The starting design was a nanobody modelled against RlmB, a bacterial methyltransferase that modifies a guanosine ribose in 23S rRNA.

Target sequence: MVKNKVHNKNIRKDNIFQVHGYNNCLPLLKKSQYEIIRIDILDQKKDYFASTVDFQKYSHCLRLLNKNDFYNKHESIRSQGIVVQFKGPIIKEIRNYKAVNSNSCLLILDNIEDPQNVGQIIRTAECAGINGIVFPSHNSFKVSNTIINVSQGAFLNMPLYEVTNISTTILDLKKNDHWVIGIENSIEAKLWSQLDYTGHIAIVVGSEGKGIRKKVIEHCDFLGNIPMQGDVNSLNVSAAVSAILFERLRQIKFKG

Starting nanobody: QVQLVETGGGLVQPGGSLRLSCTASGFTFGSYRMNWVRQAPGKGLEWLSGIRGKGTSSYYADSVKGRFTISRDNAKNTLYLQMNSLQPDDTAVYFCARLKRIYNPGGNGYWGQGTQVTVSS

Predicted complex (target, then binder):
């Protein structure tokens, strides 16, 4: 359906989101910062969910639906019998960011747009234990149901920082004791595994086709590349992030 | 106006040590990361080491790791490079620099005039 070209311009950043499945829904319901608008539970699974969801707490917005009603309403998703609609802060502001621990890592996504890649990146970042993801307001993804569902609950634990200008953000991070590493397919880059990922760092990745924008590269302290041996001349950005973040984890936990 | 003045270069025998100093003025020194870069005769610029503004940590190129130590005294607006186990291929002009980027360091930031280090018997 063609959406209404002119929607209510009074709607703020606090968008309504919907997640489904155990990994998204159950941890969400344990958080206090989100306004739960509706919980749809497949009636045939009510006993299972009664042990993990406080039905009394949510009695005003929880609905048990029979099989026909549940699947007619949620026909295109793999819900595992639970769907939650919620509202609350998913995007955070970043100002004067100061690392709390001796090791800290922000991942900066320059011009990454594919929701599947973004959701997988959020999931990987949470598993690797980094401190947040930074992305620009323009020429970038918008946080969506697809992204948060693909993240399989990781979005709940991974701060997402939207910024107006990546270059300005990098300059602020440098003033706050960060080194900035760009992952760039260029001859000027060192082998990715030879860079030092310890301490307070930010890692910049760009789109698979165009890489990191030139003005952003100019503010990176170091560049790293992931070499390729096959005939395919690009690596999926989610895969590149996985390689980089787990090399960092290796250096912090197991380098010796 | 930003000024960086290197001192402490000279002639030293292989295996010897030397300490370079860089006095900074014209900016809030402790707010900026600082770097040492060298240029050997007929070669390009080689970044050697960098140190965060607070002096909490530092980074080194593989060619000098373990032999060179970067440090700073923010009260004196001074950057240092302690160079040990010097070899003839360390012969170069050494620059103090406030860099915008570390990779391919030429053409960015603020640089001193450099100090010559010669390692020769």

Nothing was measured at the bench: the structures were computed, and each mutation's effect was judged from the predicted interface. Numbering runs sequentially along each chain, with no antibody scheme, and all residues from 174 upward belong to the target.

The nanobody sat over the target's strand residues Trp179 and Phe222. Its Tyr59 in CDR2 and Ile102 in CDR3 lay against both rings, and framework Trp47 met Phe222. Ile102 and Tyr103 paired their backbones with that of target Asp221, while Asn104 hydrogen-bonded to Glu188. From CDR1, Arg33 formed a salt bridge with Asp221, though it also lay near the positive charge of Lys174. Arg52 and Thr56 in CDR2 engaged the target loop at Asp177. This design was the first baseline.

## Round 1: Tyr103→Pro

Tyr103→Pro in CDR3 was predicted to be damaging, and the baseline stood. The tyrosine had rested against target Glu188, Ile217 and Leu223 while its backbone bonded to Asp221. Proline has neither a large ring nor an amide hydrogen, so it probably served both roles poorly, though the variant could not be placed reliably.

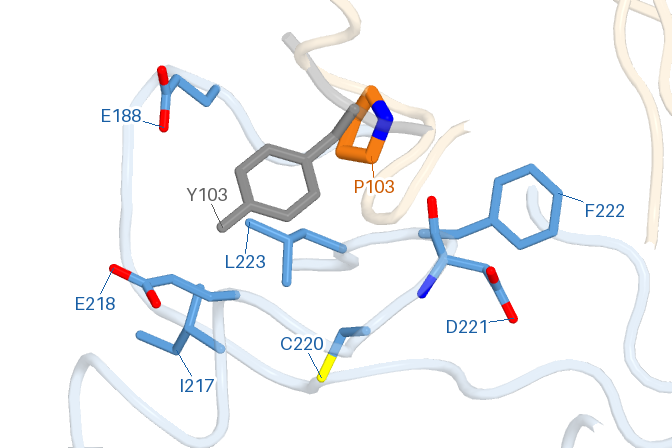
Tyr103→Pro laid onto the earlier pose near Glu188, Ile217, Asp221 and Leu223, with the old side chain gray, the new one orange and target residues blue. These views use one predicted model apiece and draw its polar contacts as dashes; the text counts only contacts that most of the models share.

## Round 2: Arg101→Gln

Arg101→Gln in CDR3 was predicted to be tolerated, with no real gain, and was not kept. The arginine had leaned on Glu218 in a target helix. Its charge seemed dispensable, but the glutamine variant's pose was too uncertain to make that a firm reading.

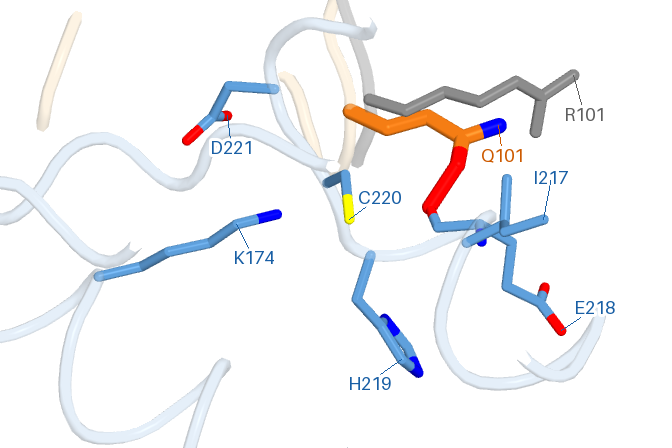
Arg101→Gln beside target Glu218, His219, Cys220 and Asp221.

## Round 3: Gly53→Gln

Gly53→Gln in CDR2 was predicted to be advantageous and entered the baseline. Glycine had only grazed target Asp177, whereas glutamine reached the backbone of Lys174 and hydrogen-bonded to it. The gain plausibly came from placing a polar side chain within reach of an available main-chain group.

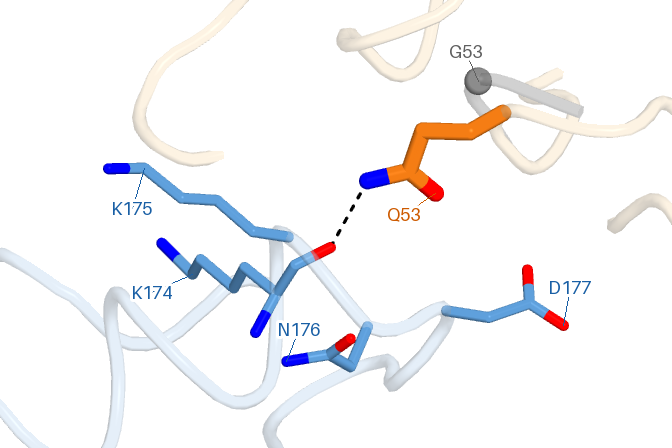
Gly53→Gln beside the target stretch from Lys174 to Asp177.

## Round 4: Tyr103→Pro

On the new baseline, Tyr103→Pro was predicted to be severely damaging and was discarded. Here the tyrosine had contacted target Glu188, Cys220, Phe222 and Leu223, bonded to the backbone of Ile217, and paired its main chain with Asp221. No dependable pose emerged for the variant, but proline could hardly have reproduced that arrangement.

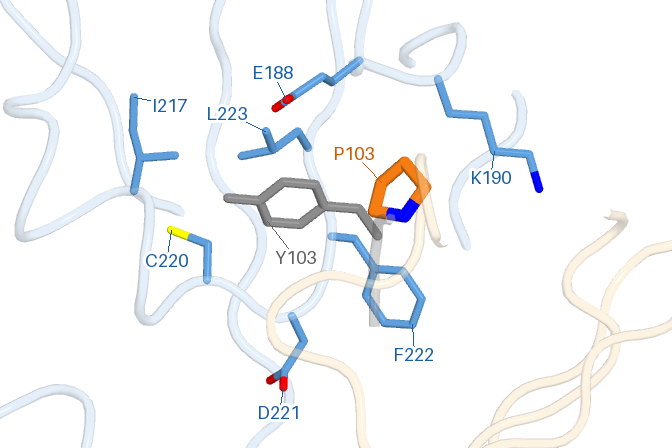
Tyr103→Pro among target Glu188, Ile217, Asp221, Phe222 and Leu223.

## Round 5: Lys100→Arg

The prediction for Lys100→Arg in CDR3 was neutral, so lysine stayed. In this baseline the residue held target Lys174 through its own backbone, and arginine did the same. A main-chain contact would be expected to care little which long, basic side chain was attached.

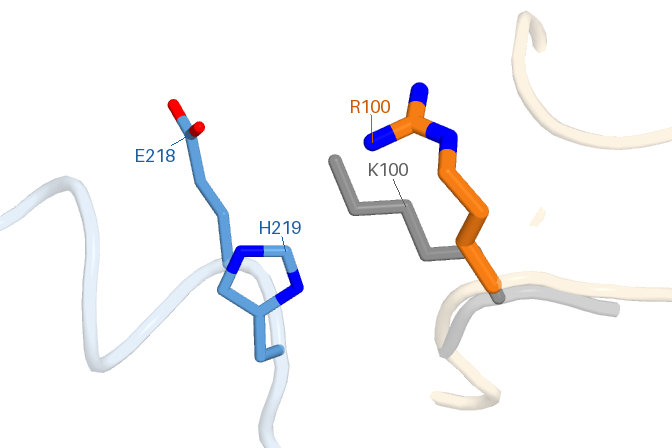
Lys100→Arg near target Glu218 and His219.

## Round 6: Gly50→Tyr

Gly50→Tyr in CDR2 came out as damaging in the prediction and was dropped. Glycine had sat at the very edge of target Trp179, which other binder residues already surrounded. A tyrosine ring may have crowded them, although without a trustworthy pose that remained a guess.

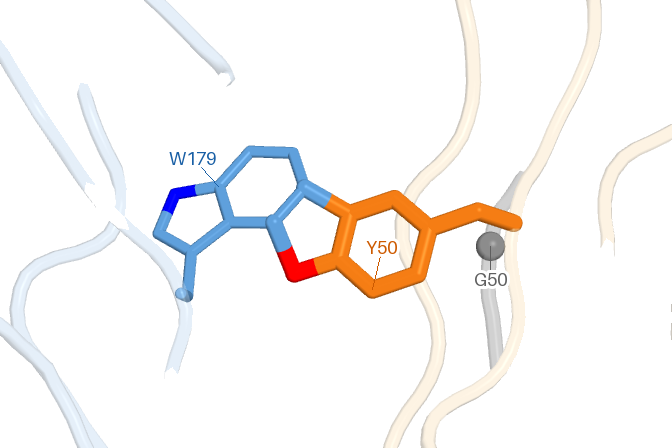
Gly50→Tyr next to target Trp179.

## Round 7: Arg101→Tyr

Arg101→Tyr was predicted to be damaging, leaving the baseline unchanged. By now the arginine only brushed target Glu218, Cys220 and Asp221, and the variant's placement was unclear, so the contacts did not explain the loss. A rigid aromatic ring may have suited this acidic edge less well than flexible, polar arginine or glutamine.

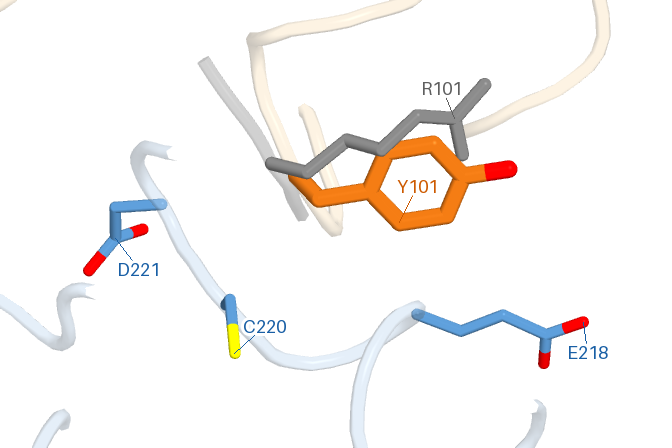
Arg101→Tyr facing target Glu218, Cys220 and Asp221.

## Round 8: Ile102→Pro

For Ile102→Pro in CDR3 the predicted effect was damaging, and isoleucine was retained. It had nestled against target Trp179, Asp221 and Phe222, with a main-chain hydrogen bond to Asp221. The variant found no convincing pose. Proline could have spoiled the backbone pairing, the hydrophobic fit or both, and this mutation could not separate them.

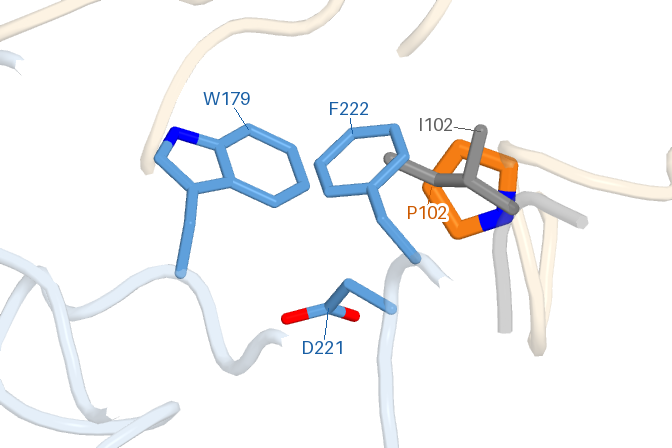
Ile102→Pro against target Trp179, Asp221 and Phe222.

## Round 9: Arg101→Gly

Arg101→Gly was predicted to be damaging and was set aside. Arginine's glancing contacts with target Glu218, Cys220 and Asp221 offered little explanation, and the variant's position was uncertain. With glutamine tolerated but tyrosine and glycine disfavored, a long polar side chain may have helped shape CDR3, which glycine could have loosened.

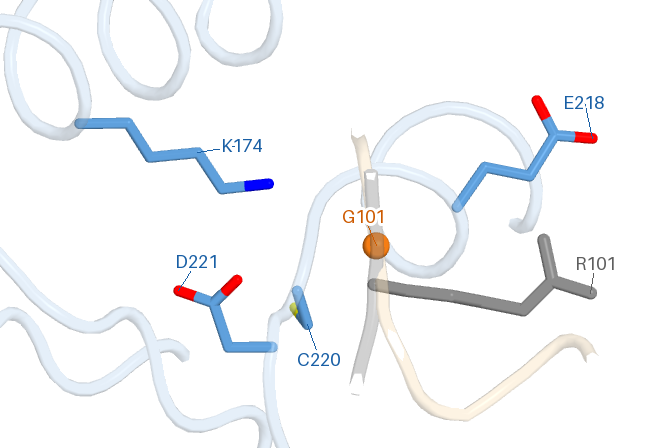
Arg101→Gly near target Lys174, Glu218, Cys220 and Asp221.

## Round 10: Asn104→Ser

Asn104→Ser in CDR3 was predicted to be tolerated, but it did not displace the baseline. Asparagine had both touched target Glu188 and hydrogen-bonded to it. Serine gave up the packing and kept the bond, suggesting that a donor for the carboxylate was what mattered.

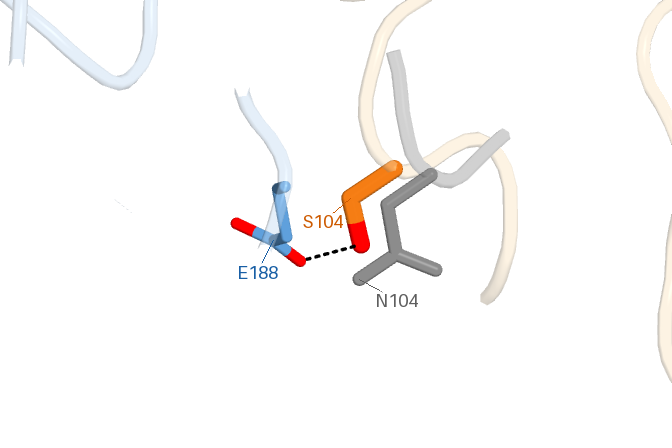
Asn104→Ser beside target Glu188.

## Round 11: Ile51→Val

Ile51→Val in CDR2 made essentially no predicted difference and was not carried forward. Both side chains lay at the fringe of target Trp179, so trimming one carbon apparently left the interface undisturbed.

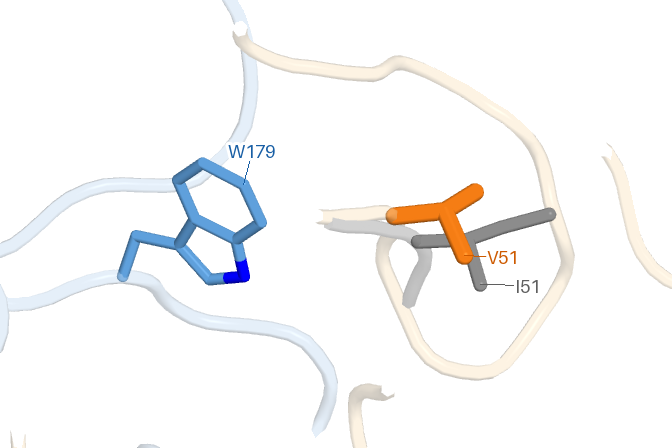
Ile51→Val near target Trp179.

## Round 12: Asn104→Gly

Asn104→Gly was predicted to be severely damaging, so asparagine remained. Glycine had no side chain to offer target Glu188, and the variant could not be positioned with confidence. Set beside the serine result, this pointed to the hydrogen bond as the important feature, though extra loop flexibility may also have contributed.

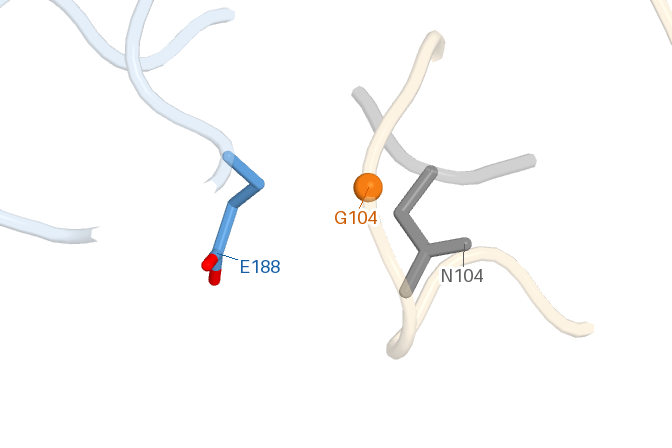
Asn104→Gly opposite target Glu188.

## Round 13: Tyr59→Met

With Tyr59→Met in CDR2 the predicted effect was advantageous, and the variant became the baseline. Tyrosine had lain against target Trp179, Asp196 and Phe222 and bonded to the backbones of Asp196 and Thr198. Methionine kept the same packing partners without those bonds. Its flexible thioether side chain may have fitted the aromatic rings well enough to outweigh the lost polar contacts.

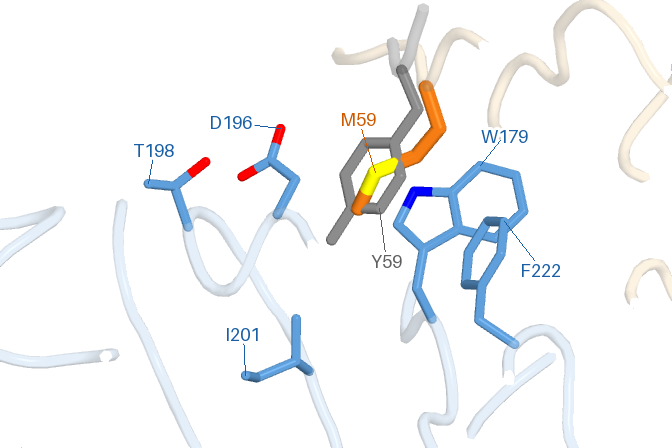
Tyr59→Met among target Trp179, Asp196, Thr198 and Phe222.

## Round 14: Tyr103→Asn

Tyr103→Asn was predicted to be severely damaging and went no further. Tyrosine had spanned target Glu188, Ile217, Cys220 and Leu223, bonding to the backbones of Ile217 and Asp221. The variant had no reliable pose. Since asparagine, unlike proline, keeps its backbone amide hydrogen, the result suggested that the large side chain itself mattered.

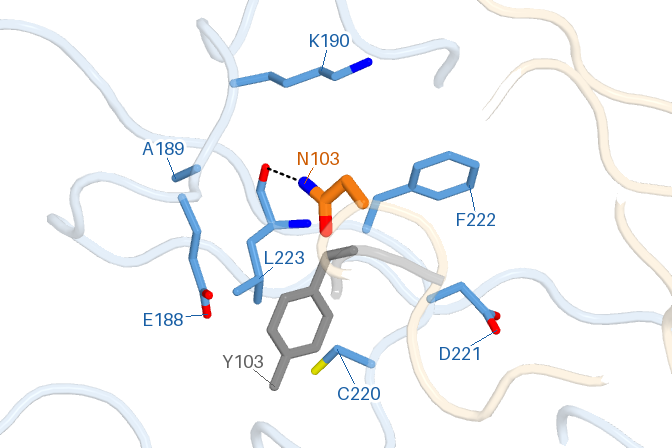
Tyr103→Asn near target Glu188, Cys220, Asp221 and Leu223.

## Round 15: Tyr103→Lys

Tyr103→Lys was predicted to be damaging, though less so than asparagine, and was not adopted. Lysine still lay along target Ile217 and Leu223 and bonded to the Ile217 backbone, but it lost the packing with Glu188 and Cys220 and the main-chain bond to Asp221. On either side, binder Ile102 lost its backbone bond to Asp221 and Asn104 its bond to Glu188. A long chain seemed to replace part of the ring's packing without holding the surrounding loop in register.

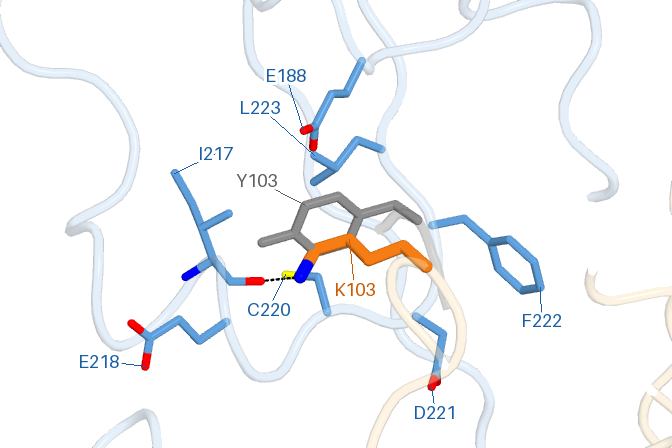
Tyr103→Lys among target Glu188, Ile217, Asp221 and Leu223.

## Round 16: Arg52→Ser

Arg52→Ser in CDR2 was predicted to be advantageous and joined the baseline. Arginine had stretched across target Asp177, Trp179 and His200, bonding to the backbones of Asp177 and His200. Serine simply hydrogen-bonded to Asp177, and the neighbouring contacts shifted. Binder Ser57 now touched Asp177 and bonded to Trp179, while Arg33 gained a bond to the Lys174 backbone and no longer sat close to that lysine's charge. Binder Gln53 and Lys100 lost their bonds to Lys174. The smaller residue probably let CDR2 settle into a better overall fit.

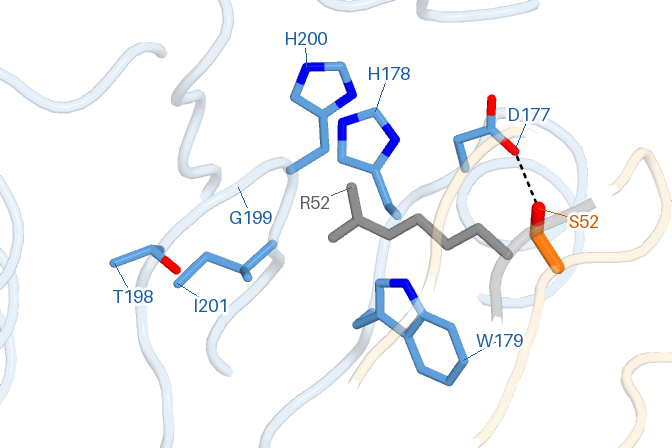
Arg52→Ser beside target Asp177, Trp179 and His200.

## Round 17: Arg33→Leu

For Arg33→Leu in CDR1 the predicted effect was severely damaging, and arginine was kept. It had formed the salt bridge with target Asp221, bonded to the backbones of Lys174 and His178, and rested on Lys174 and Trp179. Leucine preserved only the Trp179 contact. Binder Tyr103 also lost its backbone bond to Asp221, Asn104 its bond to Glu188, and Ser57 its packing against Asp177. New contacts from binder Ser52, Gln53 and Lys54 to Asp177 did not compensate. The arginine's polar network apparently helped seat CDR3 as well.

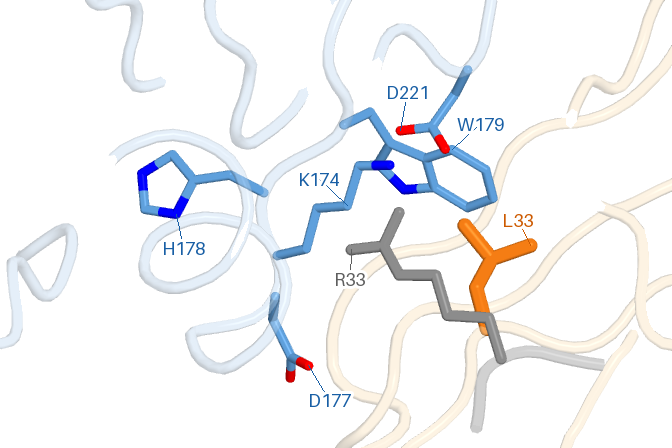
Arg33→Leu among target Lys174, His178, Trp179 and Asp221.

## The final design

The best design was the baseline from round 16, carrying Arg52→Ser, Gly53→Gln and Tyr59→Met. It was predicted to be far better than the start, with moderate confidence in its interface.

Final nanobody: QVQLVETGGGLVQPGGSLRLSCTASGFTFGSYRMNWVRQAPGKGLEWLSGISQKGTSSMYADSVKGRFTISRDNAKNTLYLQMNSLQPDDTAVYFCARLKRIYNPGGNGYWGQGTQVTVSS

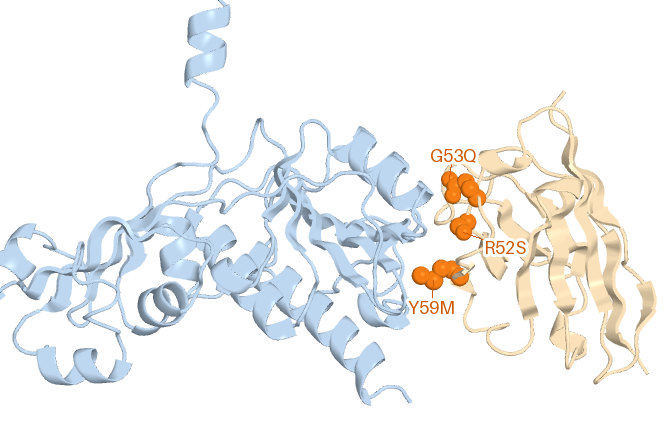
The final complex, with the target pale blue, the binder pale orange and the side chains that differ from the start as orange spheres.

## What this target wants from a binder

The predictions favored hydrophobic cover for target Trp179 and Phe222, ringed by polar contacts to acidic residues. Binder Met59 and Ile102 covered both rings, with methionine preferred to tyrosine at 59, and Trp47 flanked Phe222. Position 33 favored arginine, which could reach Asp221 and nearby backbone groups together. Position 103 favored tyrosine over every replacement tried, its ring against Ile217 and Leu223 and its backbone paired with Asp221. Position 104 called for a small hydrogen-bond donor to Glu188, either asparagine or serine.

In CDR2, small polar side chains suited the target's Asp177 loop, notably serine at 52. Glutamine at 53 helped when introduced, though its bond was absent from the final model. That model also showed a salt bridge from binder Lys65 to Asp196, whose value was never tested.

Conservative mutations at binder positions 51 and 100 were tolerated, as, less certainly, was glutamine at 101. The predictions argued against proline at 102 or 103, asparagine or lysine at 103, glycine at 101 or 104, tyrosine at 50 or 101, and a purely hydrophobic leucine in place of Arg33.